# Antibody Fv variants against a glutaredoxin domain-containing protein

Target, a glutaredoxin domain-containing protein from Saccharomycetales: MASVTYLKKAQAYIDNNQYFAISKSWCPDCHYLVAILKKYGVLNKFEILELDKLKDQKEAFELEKAFTQLSGRKWVPTIWANGKYFGTEQDLKKYESLDQTEEIFKKNGLL

Starting Fv, numbered sequentially along each chain: VH: QVQLVQSGAEVKKPGASVKVSCKASGYIFTYYMMHWVRQAPGQGLEWMGYIDLFEDEIKYNEKFKGKATMTSDTSASTAYMELSSLRSDDTAVYYCARQGDKPPSLAYWGQGTTVTVSS VL: DIVMTQSPSTLSASVGDRVTITCKASQSIFEDLAWYQQKPGKAPKLLISDADDLQSGVPSRFSGSGSGTEFTLTISSLQPDDFATYFCQQSLNFTFTFGQGTKLEIK

Backbone model:
Amino acid sequence: MASVTYLKKAQAYIDNNQYFAISKSWCPDCHYLVAILKKYGVLNKFEILELDKLKDQKEAFELEKAFTQLSGRKWVPTIWANGKYFGTEQDLKKYESLDQTEEIFKKNGLL
Amino acid sequence: QVQLVQSGAEVKKPGASVKVSCKASGYIFTYYMMHWVRQAPGQGLEWMGYIDLFEDEIKYNEKFKGKATMTSDTSASTAYMELSSLRSDDTAVYYCARQGDKPPSLAYWGQGTTVTVSS
Amino acid sequence: DIVMTQSPSTLSASVGDRVTITCKASQSIFEDLAWYQQKPGKAPKLLISDADDLQSGVPSRFSGSGSGTEFTLTISSLQPDDFATYFCQQSLNFTFTFGQGTKLEIK
């Protein structure tokens, strides 16, 4: 259960960044996200919060609980677009296998 | 299937150096950190450091700075750990270990390489 | 540097016993703790990650608990295969510190 303070902080990240993701720098699935965003030339449009590199690890721990409550799943990477849940790297793998990524990025204003 | 296969046992004299290899297979080599862990005879496990192949970064446990040098050959999917200026108290089993997918706990281990330093 | 201290250093027990091993961190590591089992001549085996997440293929008699600075590994009914050395490990701030180990011996 995340505190109201950290739920508000997490929601602010989502609301104040058109394209936002939480990440961990050691995470291979987050590496896949970065690779895909680079492939389509859109990495610079994302705010990516690396929870494991935050100076205050107590805050990182609480923020992760908050993002988990907002998405319904404890997972990195988790992606929001236009203030709404978008998906994870698993969704991007699926889109890539079906050649749908460009279309989906266009629909979300990313391309 | 993830596999880590290490080079064979080494017997060295004090003052020599040794380079232990760890050949990885079954995964995208550059997406994961590779760790090195030491275990002296009858002793516990000591984390020596990691090489972060995605960020091209290396972090050493302070105890092993100047003693250990970690490198990799990504074309061969192989990590290396070199020990310099060997002493008898460097006698140990040396393991490579790969992080898990989530969390970064050490989920996969090589079989270990015994390095014996004797006069 | 985060110091991980296990207790006891050696534990004697019989098959069927419930055993607990404690690991204390010198500062809060939240839930960033793993447990490993090691048998002589073998590489360590990961049992538990994130303090209480049992790894696939690990028997359900193993469980972990704790957060912050104090953590426990519990074996609910000791089996002959469980006589080994157990290590905890923290992974906070890109450091990976092991406890000194607990040797579980047959009584």

All structures and binding effects were computed, not measured, and may be mistaken.

## Heavy Y31A

Heavy Y31A was predicted to bind far more weakly than the starting baseline. The CDR-H1 tyrosine had rested against target P28, H31 and Y32, with a backbone hydrogen bond to H31. Alanine lost that bond and only grazed P28 and H31, while heavy K102 traded target W26 for C27. A methyl group was probably too small to cover this helical patch.

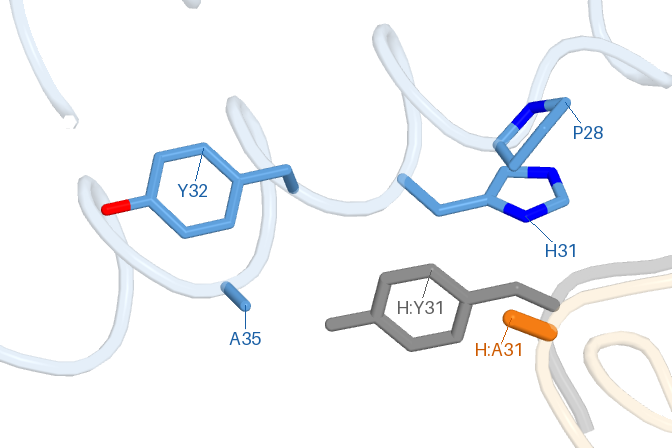
Heavy Y31A beside target P28, H31, Y32 and A35, with the old side chain gray, the new one orange and target residues blue. In every panel, a dashed line is a polar contact in that particular model; the text goes by what most predictions agree on, which may be fewer bonds.

## Heavy Y32W+M33I

Heavy Y32W+M33I was a probable impairment, and a large one. In CDR-H1, heavy Y32 had contacted target P28, and heavy M33 target W26. The variant could not be placed reliably, so there were no new contacts to interpret, and neither substitution could be blamed alone.

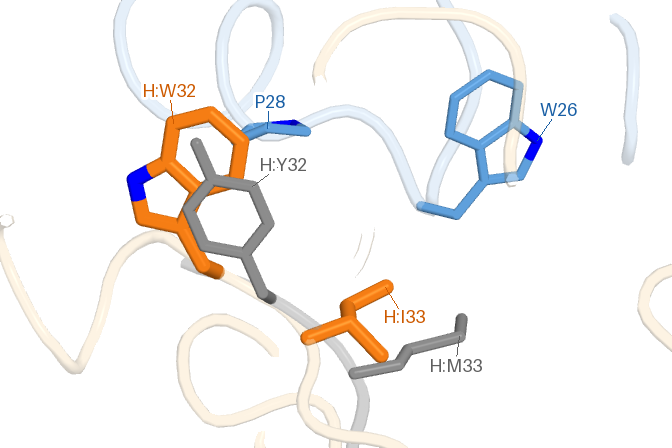
Heavy Y32W+M33I with target W26 and P28.

## Heavy P103E

The heavy P103E variant was modelled as a better binder and became the baseline. Both proline and glutamate only brushed target W26 from this CDR-H3 position, and neighboring heavy K102 lost its packing against W26. The contacts did not explain the gain, though removing a proline may have relaxed the loop.

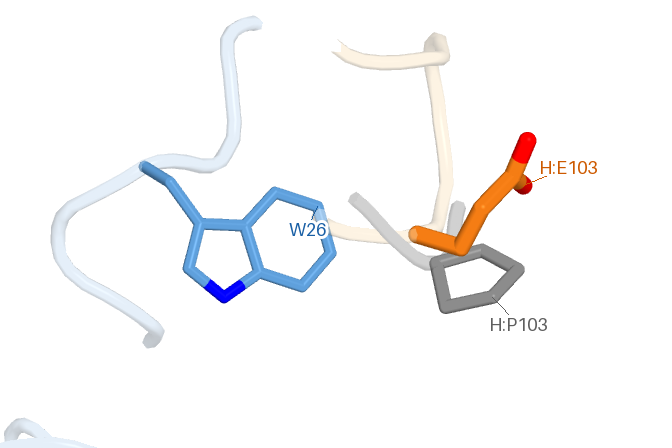
Heavy P103E beside target W26.

## Heavy K102F

With heavy K102F, predicted affinity roughly matched the baseline, so lysine stayed. That CDR-H3 lysine formed a salt bridge with target D29, lay against W75 and hydrogen-bonded to the V76 backbone. Phenylalanine kept only the W75 contact. Aromatic packing may have made up for the two lost polar interactions.

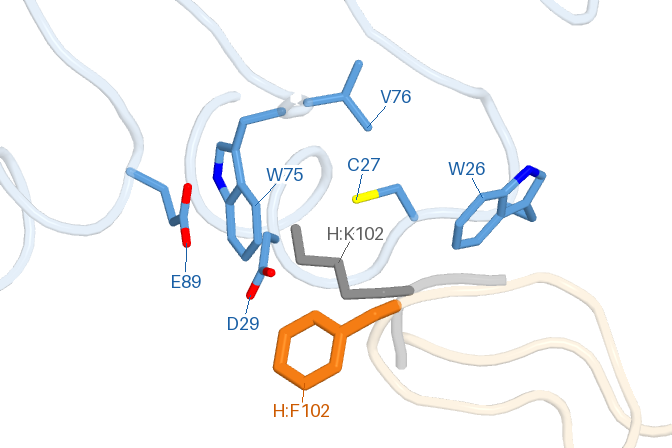
Heavy K102F among target W26, C27, D29, W75, V76 and E89.

## Light F30L

The modelled interface for light F30L was about as good as the baseline's, and the substitution was not kept. Leucine in CDR-L1 reached the same helical target residues as phenylalanine: Q57, K58 and F61. This patch apparently accepted a hydrophobic partner without needing a ring.

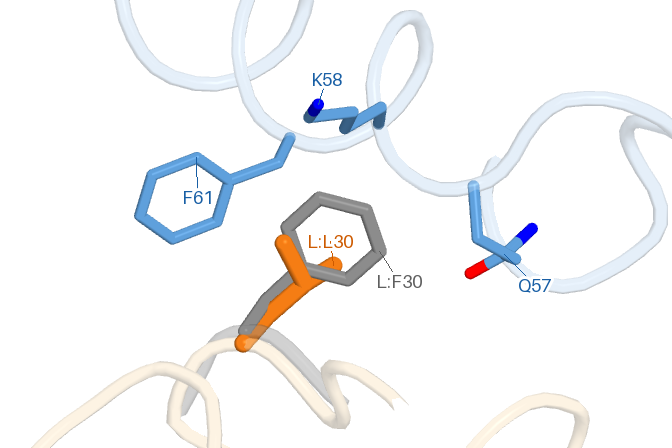
Light F30L against target Q57, K58 and F61.

## Heavy P104Y

The binding prediction for heavy P104Y was a loss. The CDR-H3 proline had sat against target W26. Tyrosine kept that contact and added hydrogen bonds to target W26 and D52, but heavy Q99 lost its packing against W26. The bulky ring may have disturbed the loop's fit by more than the new bonds repaid.

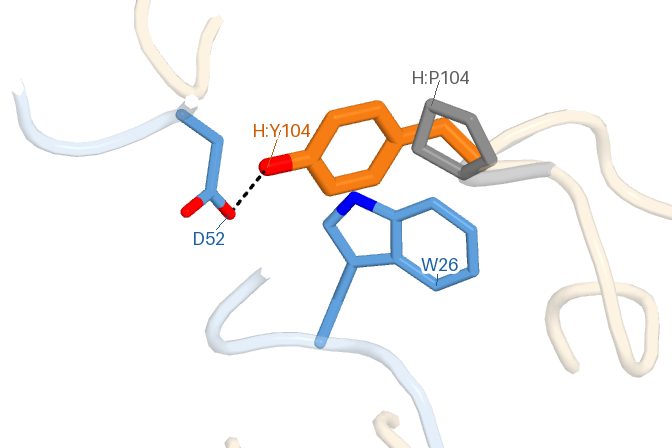
Heavy P104Y with target W26 and D52.

## Heavy D101T

Heavy D101T was computed to be about equivalent to the baseline and was left out. The CDR-H3 aspartate had only skimmed target W26 and P28, whereas threonine settled against P28. That small added contact seemed to count for little.

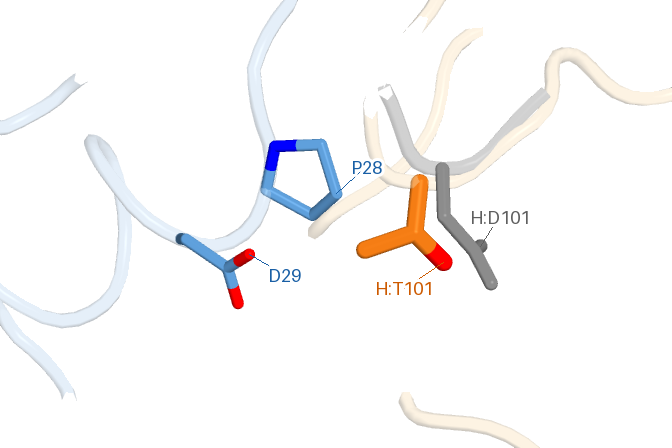
Heavy D101T near target P28 and D29.

## Heavy F54A

Heavy F54A was expected to impair binding. The CDR-H2 phenylalanine had covered target H31 and V34, while alanine reached only H31. Packing was also lost between heavy Q99 and target W26, and between light E31 and target F61. The ring may therefore have helped seat the whole Fv as well as covering its own stretch of helix.

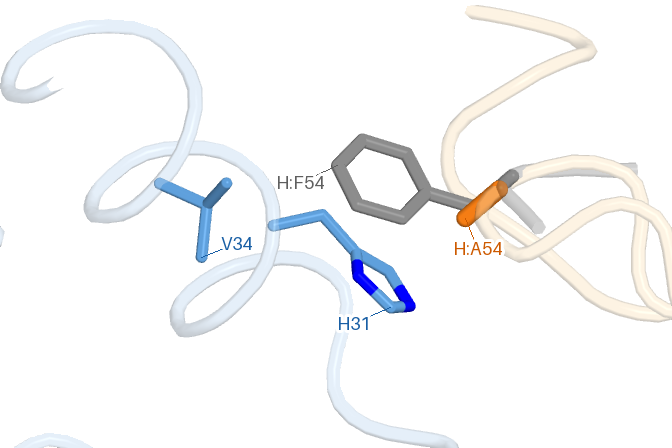
Heavy F54A beside target H31 and V34.

## Heavy Y31V

In the predictions, heavy Y31V looked like a far worse binder than the baseline. Valine preserved the backbone hydrogen bond to target H31 but gave up tyrosine's packing against target P28, H31 and Y32. Together with the alanine result, this suggested that the large side chain mattered and that the backbone bond was not enough.

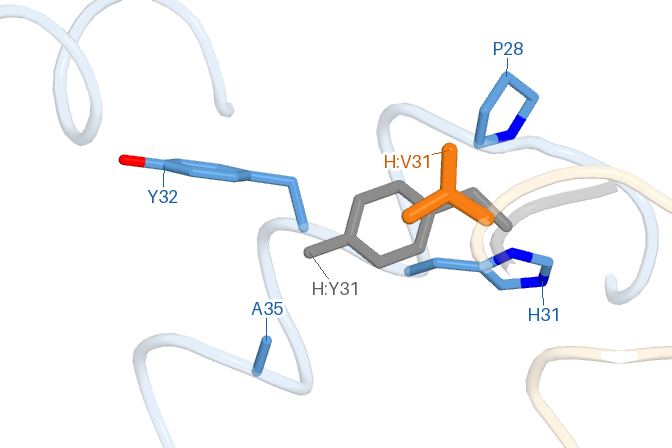
Heavy Y31V with target P28, H31, Y32 and A35.

## Heavy K102R

With heavy K102R, predicted affinity increased, and the substitution joined heavy P103E in the baseline. Arginine made the same interactions as lysine: the salt bridge to target D29, packing against W75 and the hydrogen bond to the V76 backbone. With the partners unchanged, the reason could only be inferred. The flat guanidinium group may have suited the tryptophan surface, as phenylalanine perhaps had, while still serving both polar partners.

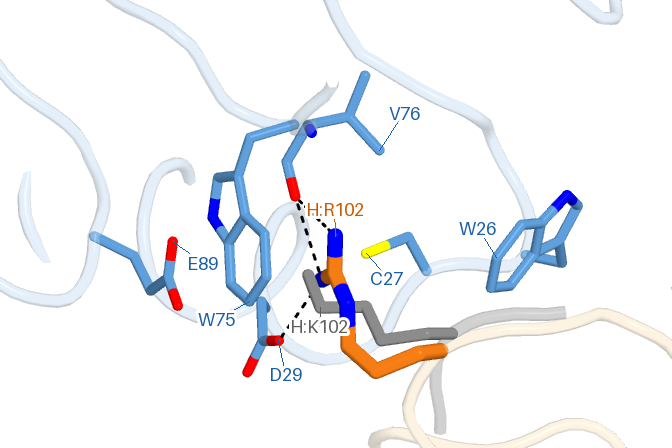
Heavy K102R among target W26, C27, D29, W75, V76 and E89.

## Light N93L

The computed interface for light N93L was on a par with the baseline's, so asparagine remained. Leucine turned a glancing CDR-L3 contact with target Q57 into fuller packing. Meanwhile, light F94 exchanged target D52 and K53 for W26, and heavy E55 no longer lay near the similarly charged target E50. These changes may have cancelled out.

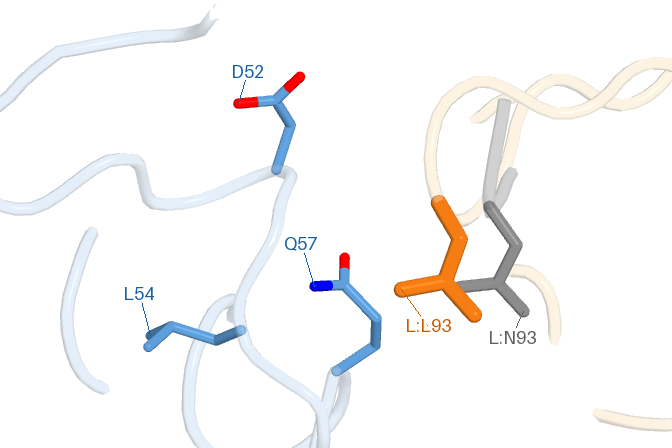
Light N93L near target D52, L54 and Q57.

## Heavy Q99W

The predicted result for heavy Q99W was a large loss of binding. The CDR-H3 glutamine had both leaned on target W26 and hydrogen-bonded to its backbone, and tryptophan retained only the packing. Losing a well-placed amide was a plausible cause, although the added bulk could also have contributed.

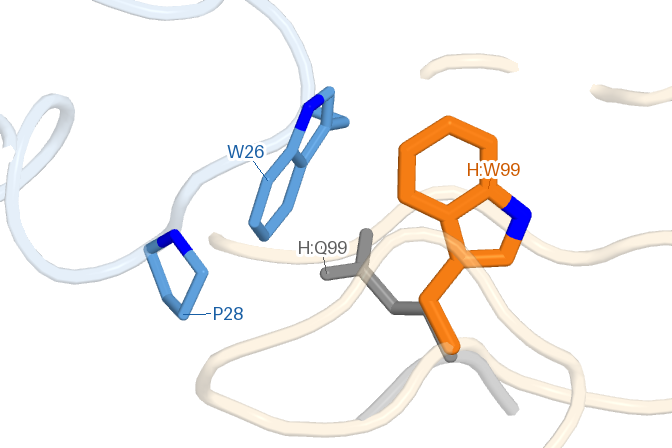
Heavy Q99W beside target W26 and P28.

## Heavy M33W + light F30I

Heavy M33W + light F30I was predicted to bind more strongly than the baseline, and both substitutions were carried forward. Methionine had contacted only target W26, whereas the broader tryptophan covered S25 too. Light I30 kept phenylalanine's contacts with target Q57, K58 and F61, and the close approach of heavy E55 to target E50 disappeared. Wider coverage of the target loop and less repulsion were possible explanations, but neither substitution was tested alone.

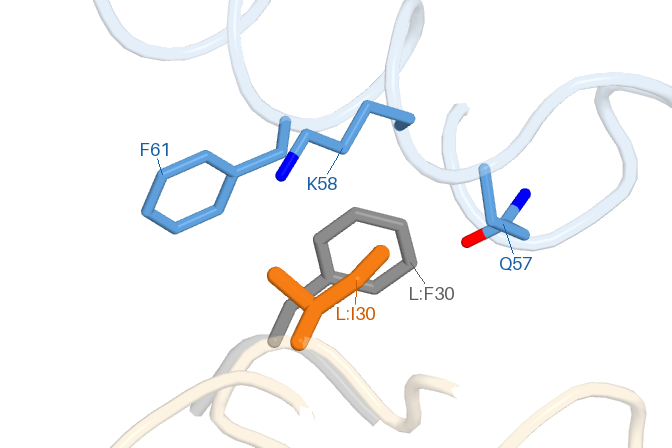
Light F30I against target Q57, K58 and F61.

## Heavy P104E

Heavy P104E was a probable wash, and proline was retained. Glutamate maintained the packing against target W26 but put a negative charge near target D52. Its tolerance suggested that tyrosine's earlier trouble came from the bulky ring more than from the loss of proline.

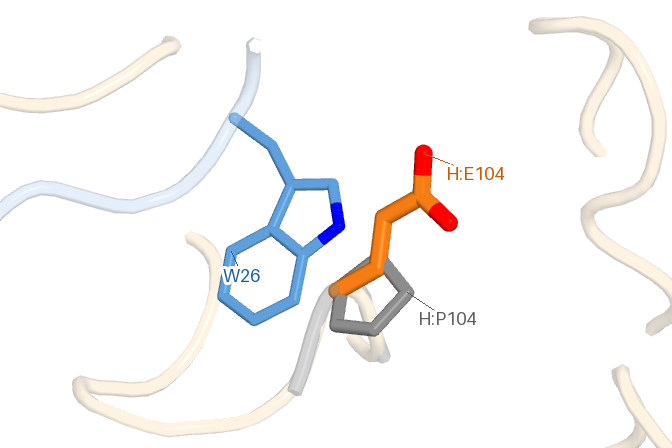
Heavy P104E beside target W26.

## Heavy Y32W+F54H

The heavy Y32W+F54H variant was modelled as a much poorer binder than the baseline. Tryptophan still met target P28, but histidine kept only target H31 from phenylalanine's H31 and V34 pair. Heavy Y31 also lost its packing against target H31, so thinner coverage of the helix was a likely cause. Heavy Y32W had now appeared in two badly performing pairs, which made it suspect without isolating its effect.

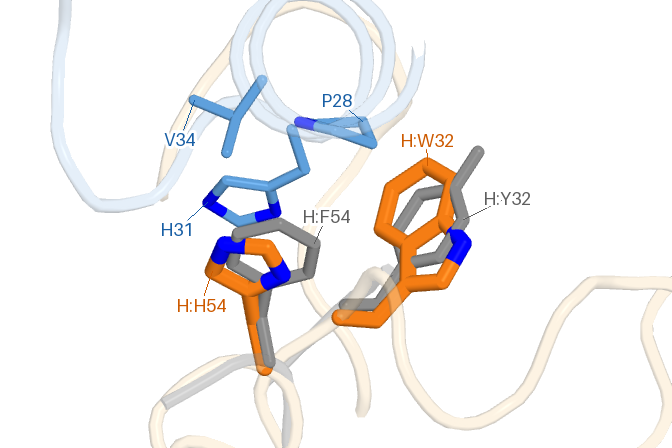
Heavy Y32W+F54H with target P28, H31 and V34.

## Light F94R

With light F94R, computed affinity stayed level, and the baseline was unchanged. The CDR-L3 phenylalanine had lain against target D52 and K53. Arginine kept only K53, bringing two positive charges together, while heavy W33 gained a hydrogen bond to the target S25 backbone. That bond may have offset the poorer local match.

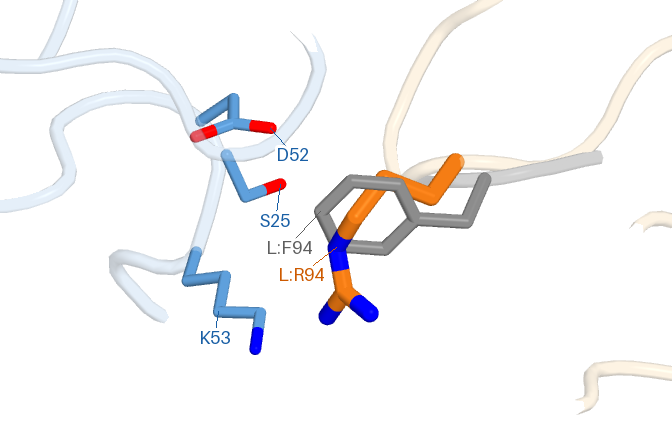
Light F94R with target S25, D52 and K53.

## Light N93Y

The predicted interface for light N93Y was about equal to the baseline's, and the substitution was not adopted. Where asparagine had hardly reached target Q57, tyrosine packed against it and hydrogen-bonded to the target K55 and Q57 backbones. As with leucine, extra contact brought no clear benefit, and the contacts did not show why.

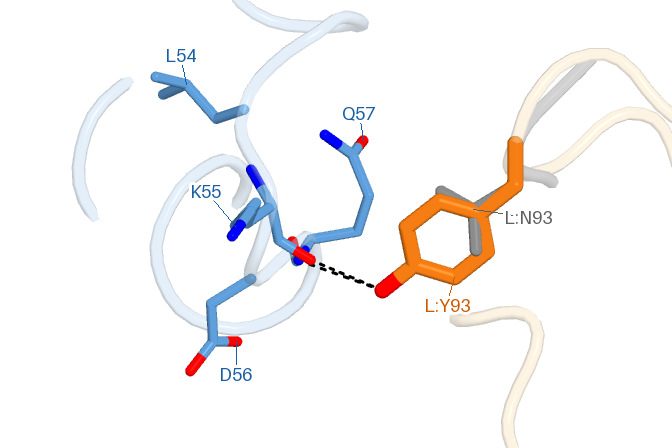
Light N93Y near target L54, K55, D56 and Q57.

## Heavy M33W+P103E+K102R + light F30I

The best design carried these four substitutions. It was predicted to bind far better than the start, with a confidently modelled interface.

Final Fv: VH: QVQLVQSGAEVKKPGASVKVSCKASGYIFTYYWMHWVRQAPGQGLEWMGYIDLFEDEIKYNEKFKGKATMTSDTSASTAYMELSSLRSDDTAVYYCARQGDREPSLAYWGQGTTVTVSS VL: DIVMTQSPSTLSASVGDRVTITCKASQSIIEDLAWYQQKPGKAPKLLISDADDLQSGVPSRFSGSGSGTEFTLTISSLQPDDFATYFCQQSLNFTFTFGQGTKLEIK

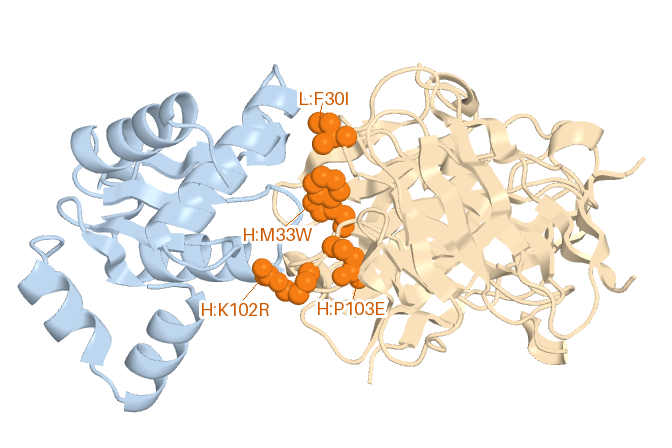
The final complex, with the target pale blue, the binder pale orange and the side chains that differ from the start as orange spheres.

## What the predictions favored

On the target helix spanning P28 to V34, the predictions favored large aromatic side chains: tyrosine at heavy 31 and phenylalanine at heavy 54. Around target W26, they favored glutamine at heavy 99 to bond with the backbone, and proline or glutamate at heavy 104. Arginine did best at heavy 102, where it joined target D29, W75 and V76, and glutamate beat proline at heavy 103 despite making little contact.

Tryptophan at heavy 33 and isoleucine at light 30 were favored as a pair. The light chain otherwise seemed forgiving: each hydrophobic residue tried at light 30 covered target Q57, K58 and F61, and the substitutions at light 93 and 94 made little difference.

The predictions argued against shrinking heavy Y31 or F54, against bulky rings at heavy 99 or 104, and against heavy Y32W paired with M33I or F54H. Added hydrogen bonds were not a dependable sign of better predicted binding.